# Nanobody substitutions against a Blautia helix-turn-helix protein

The target is a helix-turn-helix domain-containing protein from Blautia.

Target sequence: VYKRQTFHRNFNQYLNDARLNYACHRLENTSDSITNICLDSGFESQRTFNRVFKERYKISPSDYRSTCLKDMLS

Starting nanobody, numbered sequentially along the chain: QVQLQESGGGLVQAGGSLRLSCAASGSISSIKNVGWYRQAPGKEREFVAGIRRRRIKVYADSVKGRFTISRDNDTVYLQMNSLKPEDTAVYYCAATPLYLLTTPDAYDYWGQGTQVTVSS

Backbone model:
């Protein structure tokens, strides 16, 4: 159980990194909806997407997008 | 392509402050993500803080409220306040064209490191 949990956590972390990298690219470079970005990134649900995103970036996907836009316009 | 050089490390008493700098040369304008990592003897390299462009900033829980990351053009800074002996480590800056800030496997470019020693 311990080894299986550690393996699944490491694999899930790796997979979520790839998903988040893709999602962030879409958030910055398109006006696509958060819902579509979530699905296209491979997350099972928007709740999971928002949780994982906030854990990594400490802000929501929508706040990430608006912050990036503010940086680009400054 | 991108070359990174840390500076500002040294010896400081507990409770003191240091400011680290990460100067970059080469094609830095295409590299938006810069992070600070640290490694104490016998421990794994761990994330300290990261910045994307100027406003997206992430901190490790162990340094939140004490350290501040910032960026001025091609130089990224780490202001370290209220330093503790457990902050003793070699500090590395790193850069990536990717969007990930907290995973060292995502960083393509690394500096040589600067020693920070916090004495009690």

All structures and effects described here come from computation, and none from experiment.

## p.Arg54Trp and p.Leu98Ile

After p.Arg54Trp and p.Leu98Ile, the binder is predicted to hold the target far more loosely than the baseline, which is the starting nanobody. Binder Arg54, in CDR2, makes a salt bridge and a backbone hydrogen bond with target Asp71, while Leu98, in CDR3, only grazes target Asn21. The variant has no reliable modelled pose. Replacing a charge partner with a bulky neutral ring is a plausible cause, but the two substitutions cannot be separated.

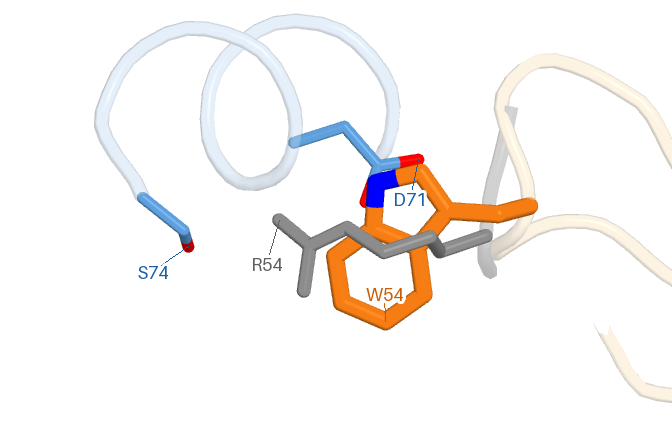
The p.Arg54Trp variant laid onto the earlier pose near target Asp71 and Ser74, with the old side chain gray, the new one orange and target residues blue. Each close-up shows one of several predicted models, with close polar atoms joined by dashes; only those that persist from model to model count as bonds in the text.

## p.Arg55Asn

The p.Arg55Asn variant should bind much less tightly than the baseline. In CDR2, Arg55 lies against target Thr67, Lys70 and Asp71, forms a salt bridge with Asp71, and hydrogen-bonds to Ser74 and the Lys70 backbone. Its own backbone also bonds to Asp71. Asparagine is shorter and neutral, but with no dependable pose for this variant, it is unclear which difference matters.

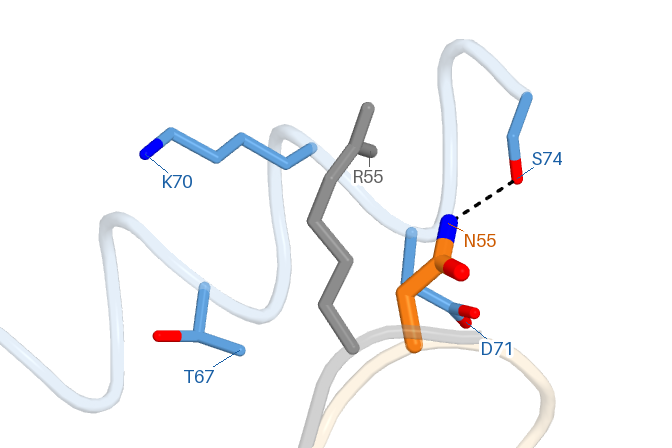
Binder p.Arg55Asn with target Thr67, Lys70, Asp71 and Ser74.

## p.Val34Phe

The likely effect of p.Val34Phe is that binding gets neither stronger nor weaker. Neither side chain at this CDR1 position makes lasting contact with the target. Elsewhere, binder Val58 gains packing against target Lys58, while binder Arg55 loses touch with target Thr67 and Lys70. These shifts may offset each other, and the baseline keeps valine.

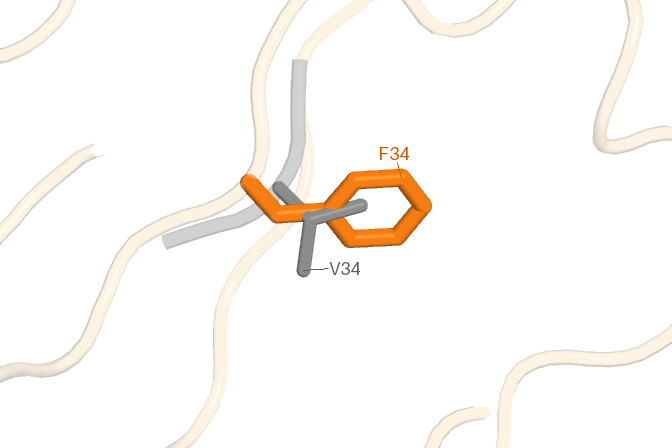
Binder p.Val34Phe, with no target residue close enough to draw.

## p.Ile56Phe and p.Tyr99Phe

Together, p.Ile56Phe and p.Tyr99Phe sharply weaken predicted binding. Ile56, in CDR2, rests against target Tyr64 and Thr67. Tyr99, in CDR3, lies along target Asn21, Cys24, His25 and Glu28 and hydrogen-bonds to His25 and Asn29, while its backbone bonds to Asn21 and Tyr57.

No trustworthy pose emerges. Phenylalanine keeps the ring at 99 but lacks the hydroxyl, and at 56 it adds bulk that may not fit. Either could be responsible.

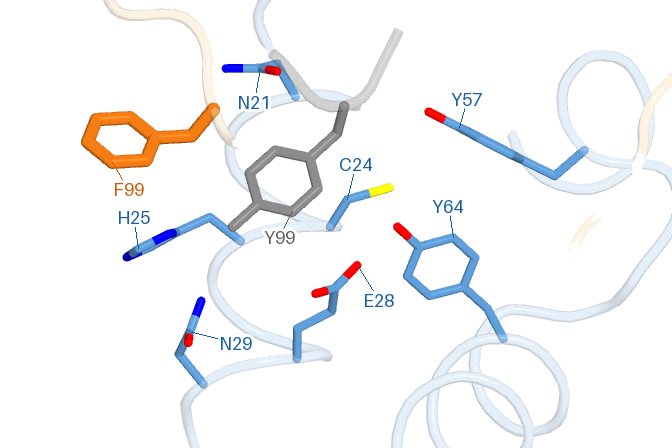
The p.Tyr99Phe variant laid onto the earlier pose, with target Cys24, His25, Glu28 and Asn29.

## p.Val58Gln and p.Tyr99Gln

What p.Val58Gln and p.Tyr99Gln are expected to do to binding is weaken it greatly. Binder Val58, in CDR2, offers a small nonpolar surface to target Tyr57. Glutamine makes that surface polar, and at 99 it replaces a rigid ring with a flexible amide. The complex cannot be modelled with confidence, and both changes remain suspects.

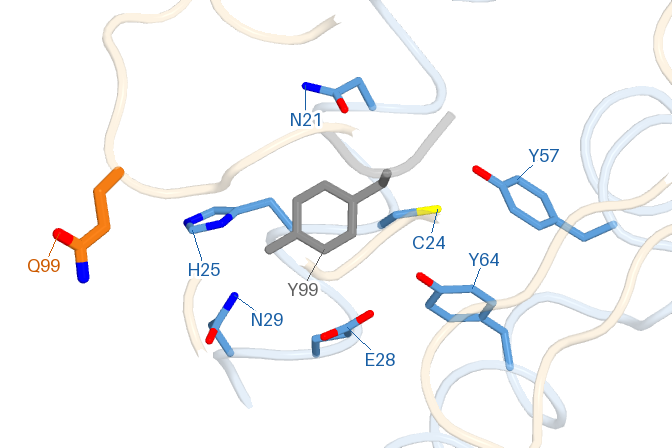
The p.Tyr99Gln variant laid onto the earlier pose, with target Asn21, Cys24, His25 and Glu28.

## p.Tyr99Asn

After p.Tyr99Asn alone, the binder is expected to grip far more loosely than the baseline, and its placement becomes uncertain. This isolates position 99. Asparagine can form hydrogen bonds, but is probably too short to cover the target helix from Asn21 to Glu28 and still reach Asn29.

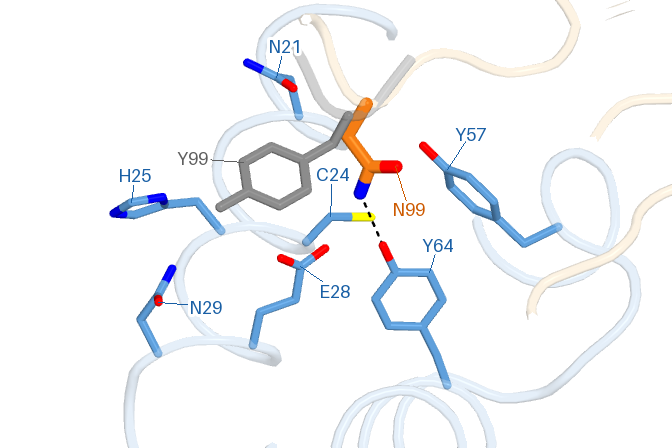
Binder p.Tyr99Asn with target Asn21, Cys24, His25, Glu28 and Asn29.

## p.Tyr99Met and p.Thr103Asn

The variant with p.Tyr99Met and p.Thr103Asn should bind much less tightly than the baseline. Methionine supplies nonpolar surface but neither ring nor hydroxyl. Further along CDR3, asparagine may disturb the hydrogen bond from binder Thr103 to target Asp17. No convincing pose is found, and the contribution of position 103 is unknown.

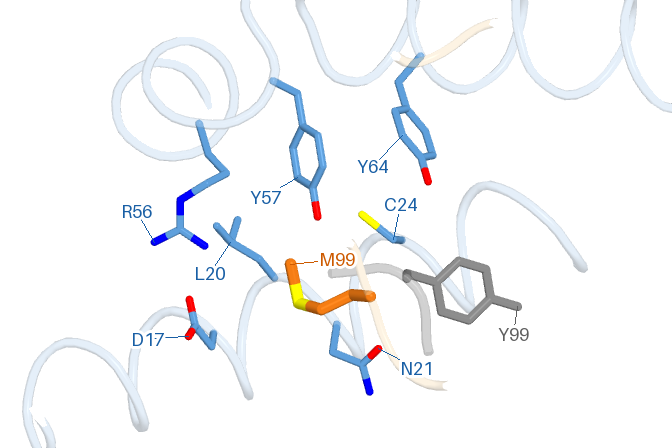
Binder p.Tyr99Met with target residues including Asn21, Cys24, Tyr57 and Tyr64.

## p.Arg55Ser

The likely effect of p.Arg55Ser is that binding gets stronger. Serine gives up arginine's salt bridge and its contacts with target Thr67, Lys70 and Ser74. It keeps the backbone hydrogen bond to Asp71 and adds a side-chain one, while neighboring binder Arg54 gains packing against that aspartate.

A compact hydroxyl may let the loop settle more closely around Asp71. Since serine also lacks the charge, losing it cannot by itself explain the asparagine result, which may reflect side-chain geometry. Ser55 joins the baseline.

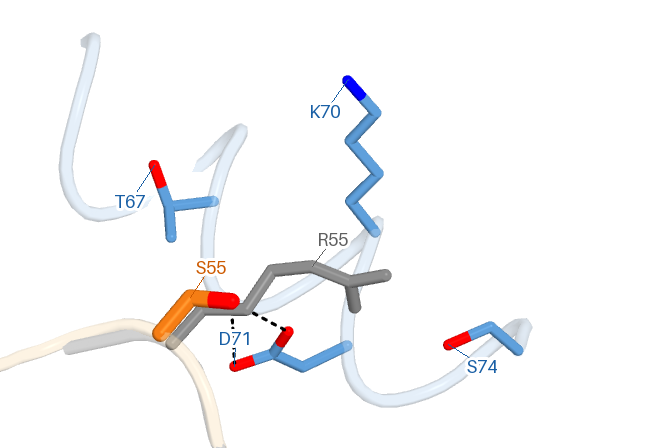
Binder p.Arg55Ser with target Thr67, Lys70, Asp71 and Ser74.

## p.Arg54Lys and p.Tyr99Asn

Combining p.Arg54Lys with p.Tyr99Asn severely weakens predicted binding. Lys54 preserves most of arginine's contacts with target Asp71 and Ser74, missing only the hydrogen bond to the Asp71 backbone. Asn99 keeps its backbone bonds and touches target Cys24, but loses the other packing and the bonds to His25 and Asn29. Binder Leu98 also leaves target Asn21. Given its earlier result, Asn99 is the likelier cause, though lysine is not tested alone.

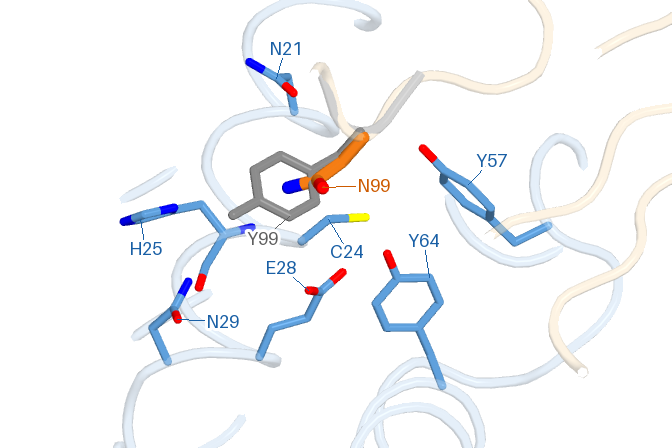
Binder p.Tyr99Asn with target Cys24, His25, Glu28 and Asn29.

## p.Ile56Leu

What p.Ile56Leu does to modelled binding is leave it about as is. Isoleucine now sits against target Tyr64, Thr67 and Cys68, whereas leucine keeps Tyr64 and turns toward Tyr57 and Ile59. Binder Leu100 picks up target Leu20, and binder Arg54 loses its packing on Asp71. This largely nonpolar patch seems to accept either shape, and Ile56 stays.

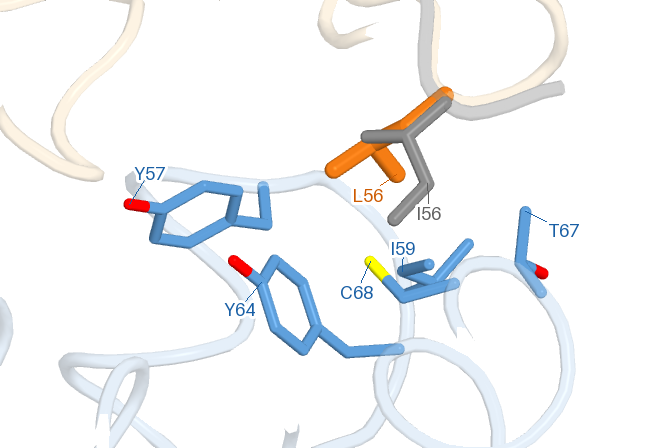
Binder p.Ile56Leu with target Tyr57, Ile59, Tyr64, Thr67 and Cys68.

## p.Leu98Val and p.Leu101Gln

After p.Leu98Val and p.Leu101Gln, the binder's predicted hold is far looser than the baseline's. In CDR3, the shorter Val98 no longer reaches target Asn21, and Gln101 trades packing on target Tyr57 for a hydrogen bond to Asn21. The backbone of binder Leu100 gains a bond to target Arg56, but binder Arg54 loses its hold on Asp71. The new polar contacts apparently fail to make up for these losses, which cannot be assigned to one substitution.

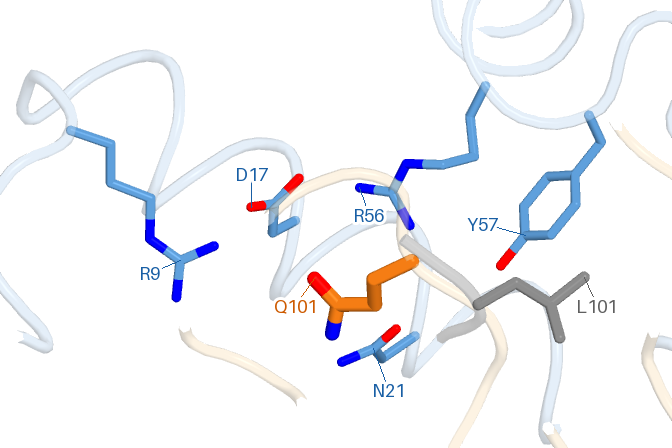
Binder p.Leu101Gln with target residues including Asn21, Arg56 and Tyr57.

## p.Val34Phe with Ser55 present

This p.Val34Phe variant should bind more tightly than the baseline. Position 34 still has no persistent target contact, so the contacts do not explain the gain. The larger side chain might support the binding loops from within the nanobody. The same substitution is neutral alongside Arg55, which suggests that its value depends on the background. Phe34 is carried forward.

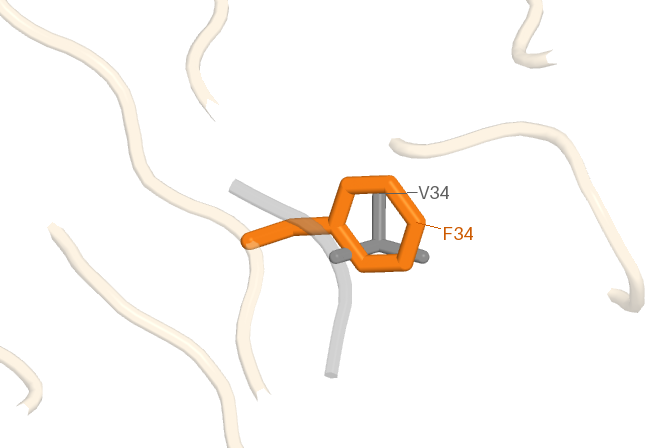
Binder p.Val34Phe, with no target residue near enough to show.

## p.Arg53Tyr

The likely effect of p.Arg53Tyr is that binding gets weaker. Arg53, in CDR2, forms a salt bridge with target Glu28 and leans on Cys68, Asp71 and Met72. Tyrosine retains that packing and both touches and hydrogen-bonds to Glu28. Binder Arg52 and Thr102 gain bonds to target Tyr64 and Arg56, respectively, while binder Leu98 slips off Asn21. Between two acidic residues, a positive charge is probably worth more than these additions.

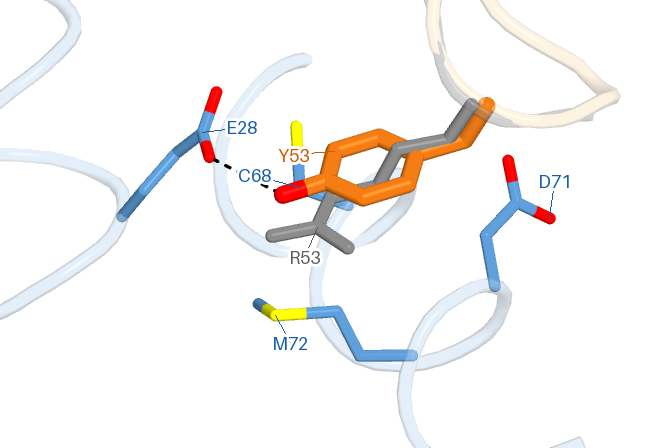
Binder p.Arg53Tyr with target Glu28, Cys68, Asp71 and Met72.

## p.Tyr99Trp

The substitution p.Tyr99Trp greatly weakens computed binding. Tryptophan keeps the backbone bonds and still covers target Cys24, His25 and Glu28. However, it loses packing on Asn21 and exchanges the hydrogen bonds to His25 and Asn29 for one to Glu28. An aromatic ring alone appears insufficient, and the placement of tyrosine's hydroxyl probably matters.

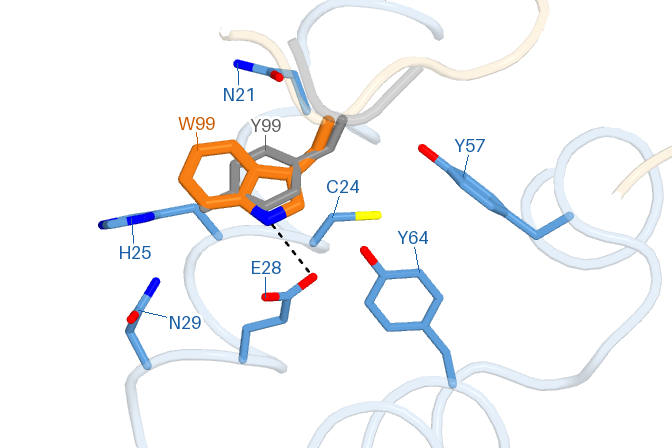
Binder p.Tyr99Trp with target Asn21, Cys24, His25, Glu28 and Asn29.

## p.Val58Gly

What p.Val58Gly is predicted to do to binding is weaken it. Binder Val58 sits against target Tyr57 and Lys58, and glycine maintains neither contact. Removing the side chain probably leaves this surface uncovered and may also make the binder's backbone more flexible.

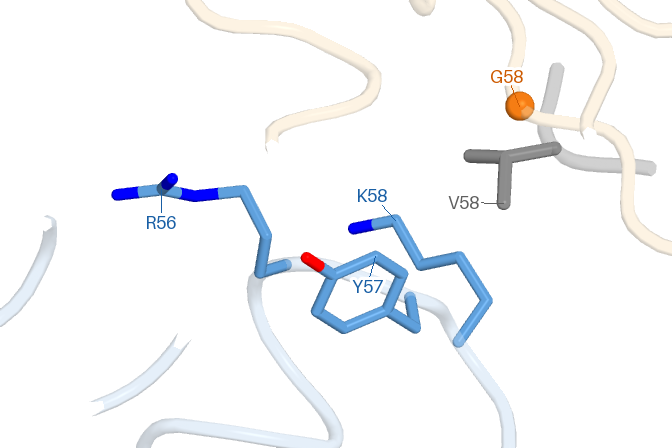
Binder p.Val58Gly with target Arg56, Tyr57 and Lys58.

## p.Tyr99Asp

After p.Tyr99Asp, the binder should hold on far more loosely than the baseline, and no credible pose remains. Aspartate shares asparagine's short reach, so it probably cannot reproduce tyrosine's packing or its bonds to target His25 and Asn29. A negative charge near target Glu28 may add to the problem.

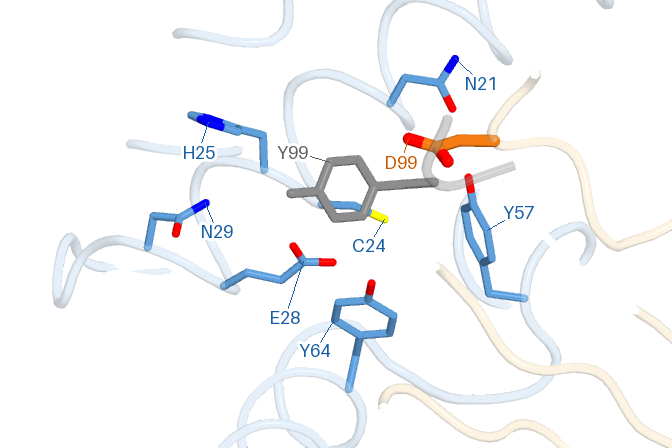
Binder p.Tyr99Asp with target Cys24, His25, Glu28 and Asn29.

## p.Arg52Met and p.Leu98His

The variant with p.Arg52Met and p.Leu98His should bind much less tightly than the baseline. Methionine cannot replace the salt bridge from CDR2 Arg52 to target Glu28, and histidine puts a polar ring where Leu98 meets target Asn21. The lost charge pair is a reasonable suspect, but with two changes and an unresolved pose, that remains an inference.

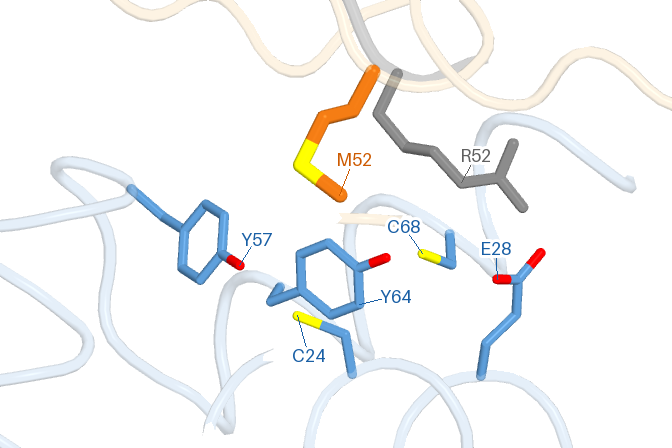
Binder p.Arg52Met with target residues including Glu28, Tyr57 and Tyr64.

## p.Asn33Thr and p.Pro97Thr

The likely effect of p.Asn33Thr with p.Pro97Thr is that binding gets stronger. Neither position, in CDR1 and CDR3 respectively, touches the target consistently before or after. The only contact change is that binder Tyr99 stops packing against target Asn21, which does not explain a gain. Replacing proline could relax CDR3, but neither substitution can take the credit alone. Both enter the baseline.

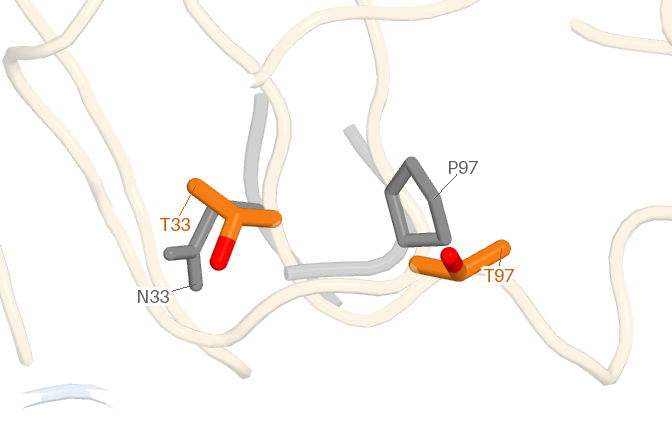
Binder p.Asn33Thr and p.Pro97Thr, with no target residue close enough to draw.

## p.Leu100Thr

The substitution p.Leu100Thr weakens predicted binding. Leu100, in CDR3, rests on target Asp17 and Asn21, while threonine only brushes Asn21, Arg56 and Tyr57. Binder Thr102 gains packing on target Arg56, but that apparently does not compensate for the shorter, more polar side chain. Leucine is retained.

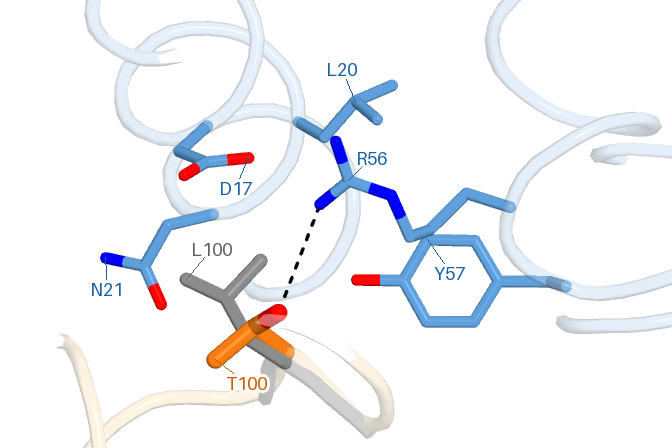
Binder p.Leu100Thr with target Asp17, Leu20, Asn21, Arg56 and Tyr57.

## The resulting design and what the target favors

The best design carries p.Asn33Thr, p.Val34Phe, p.Arg55Ser and p.Pro97Thr. It has a confidently modelled interface and is predicted to bind far better than the starting nanobody.

Final sequence: QVQLQESGGGLVQAGGSLRLSCAASGSISSIKTFGWYRQAPGKEREFVAGIRRRSIKVYADSVKGRFTISRDNDTVYLQMNSLKPEDTAVYYCAATTLYLLTTPDAYDYWGQGTQVTVSS

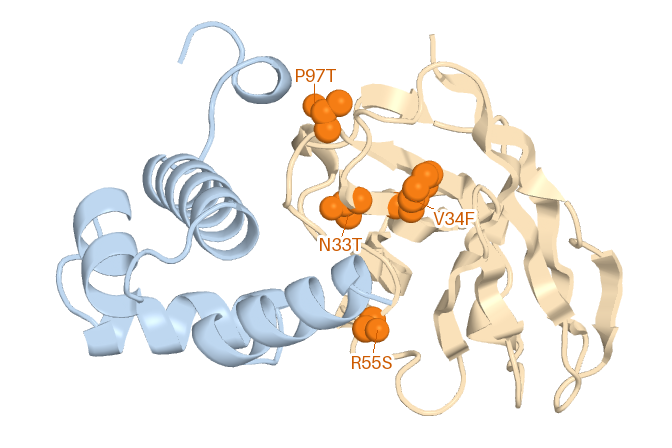
The final complex, with the target pale blue, the binder pale orange and the side chains that differ from the start as orange spheres.

In CDR2, the predictions favor arginines at 52 and 53 facing target Glu28, with the clearest evidence for 53. Arg54 and a small hydroxyl at 55 hold target Asp71. A medium aliphatic side chain at 56 suits the patch around target Tyr64, and valine at 58 covers target Tyr57 and Lys58.

In CDR3, they strongly favor Tyr99, whose ring lies along the target helix and whose hydroxyl can reach His25 and Asn29. Leucines at 98, 100 and 101 cover target Asn21, Asp17 and Tyr57, although only 100 is tested alone. Binder Thr103 hydrogen-bonds to target Asp17 and Arg56, and binder Asp105 pairs with target Arg9, but their individual importance is untested. Away from the interface, Phe34 and the Thr33 and Thr97 pair are favored in this background.

The predictions argue against replacing Tyr99, placing asparagine at 55, neutralizing the arginines near target Glu28, or shrinking the nonpolar side chains at 58 and 100.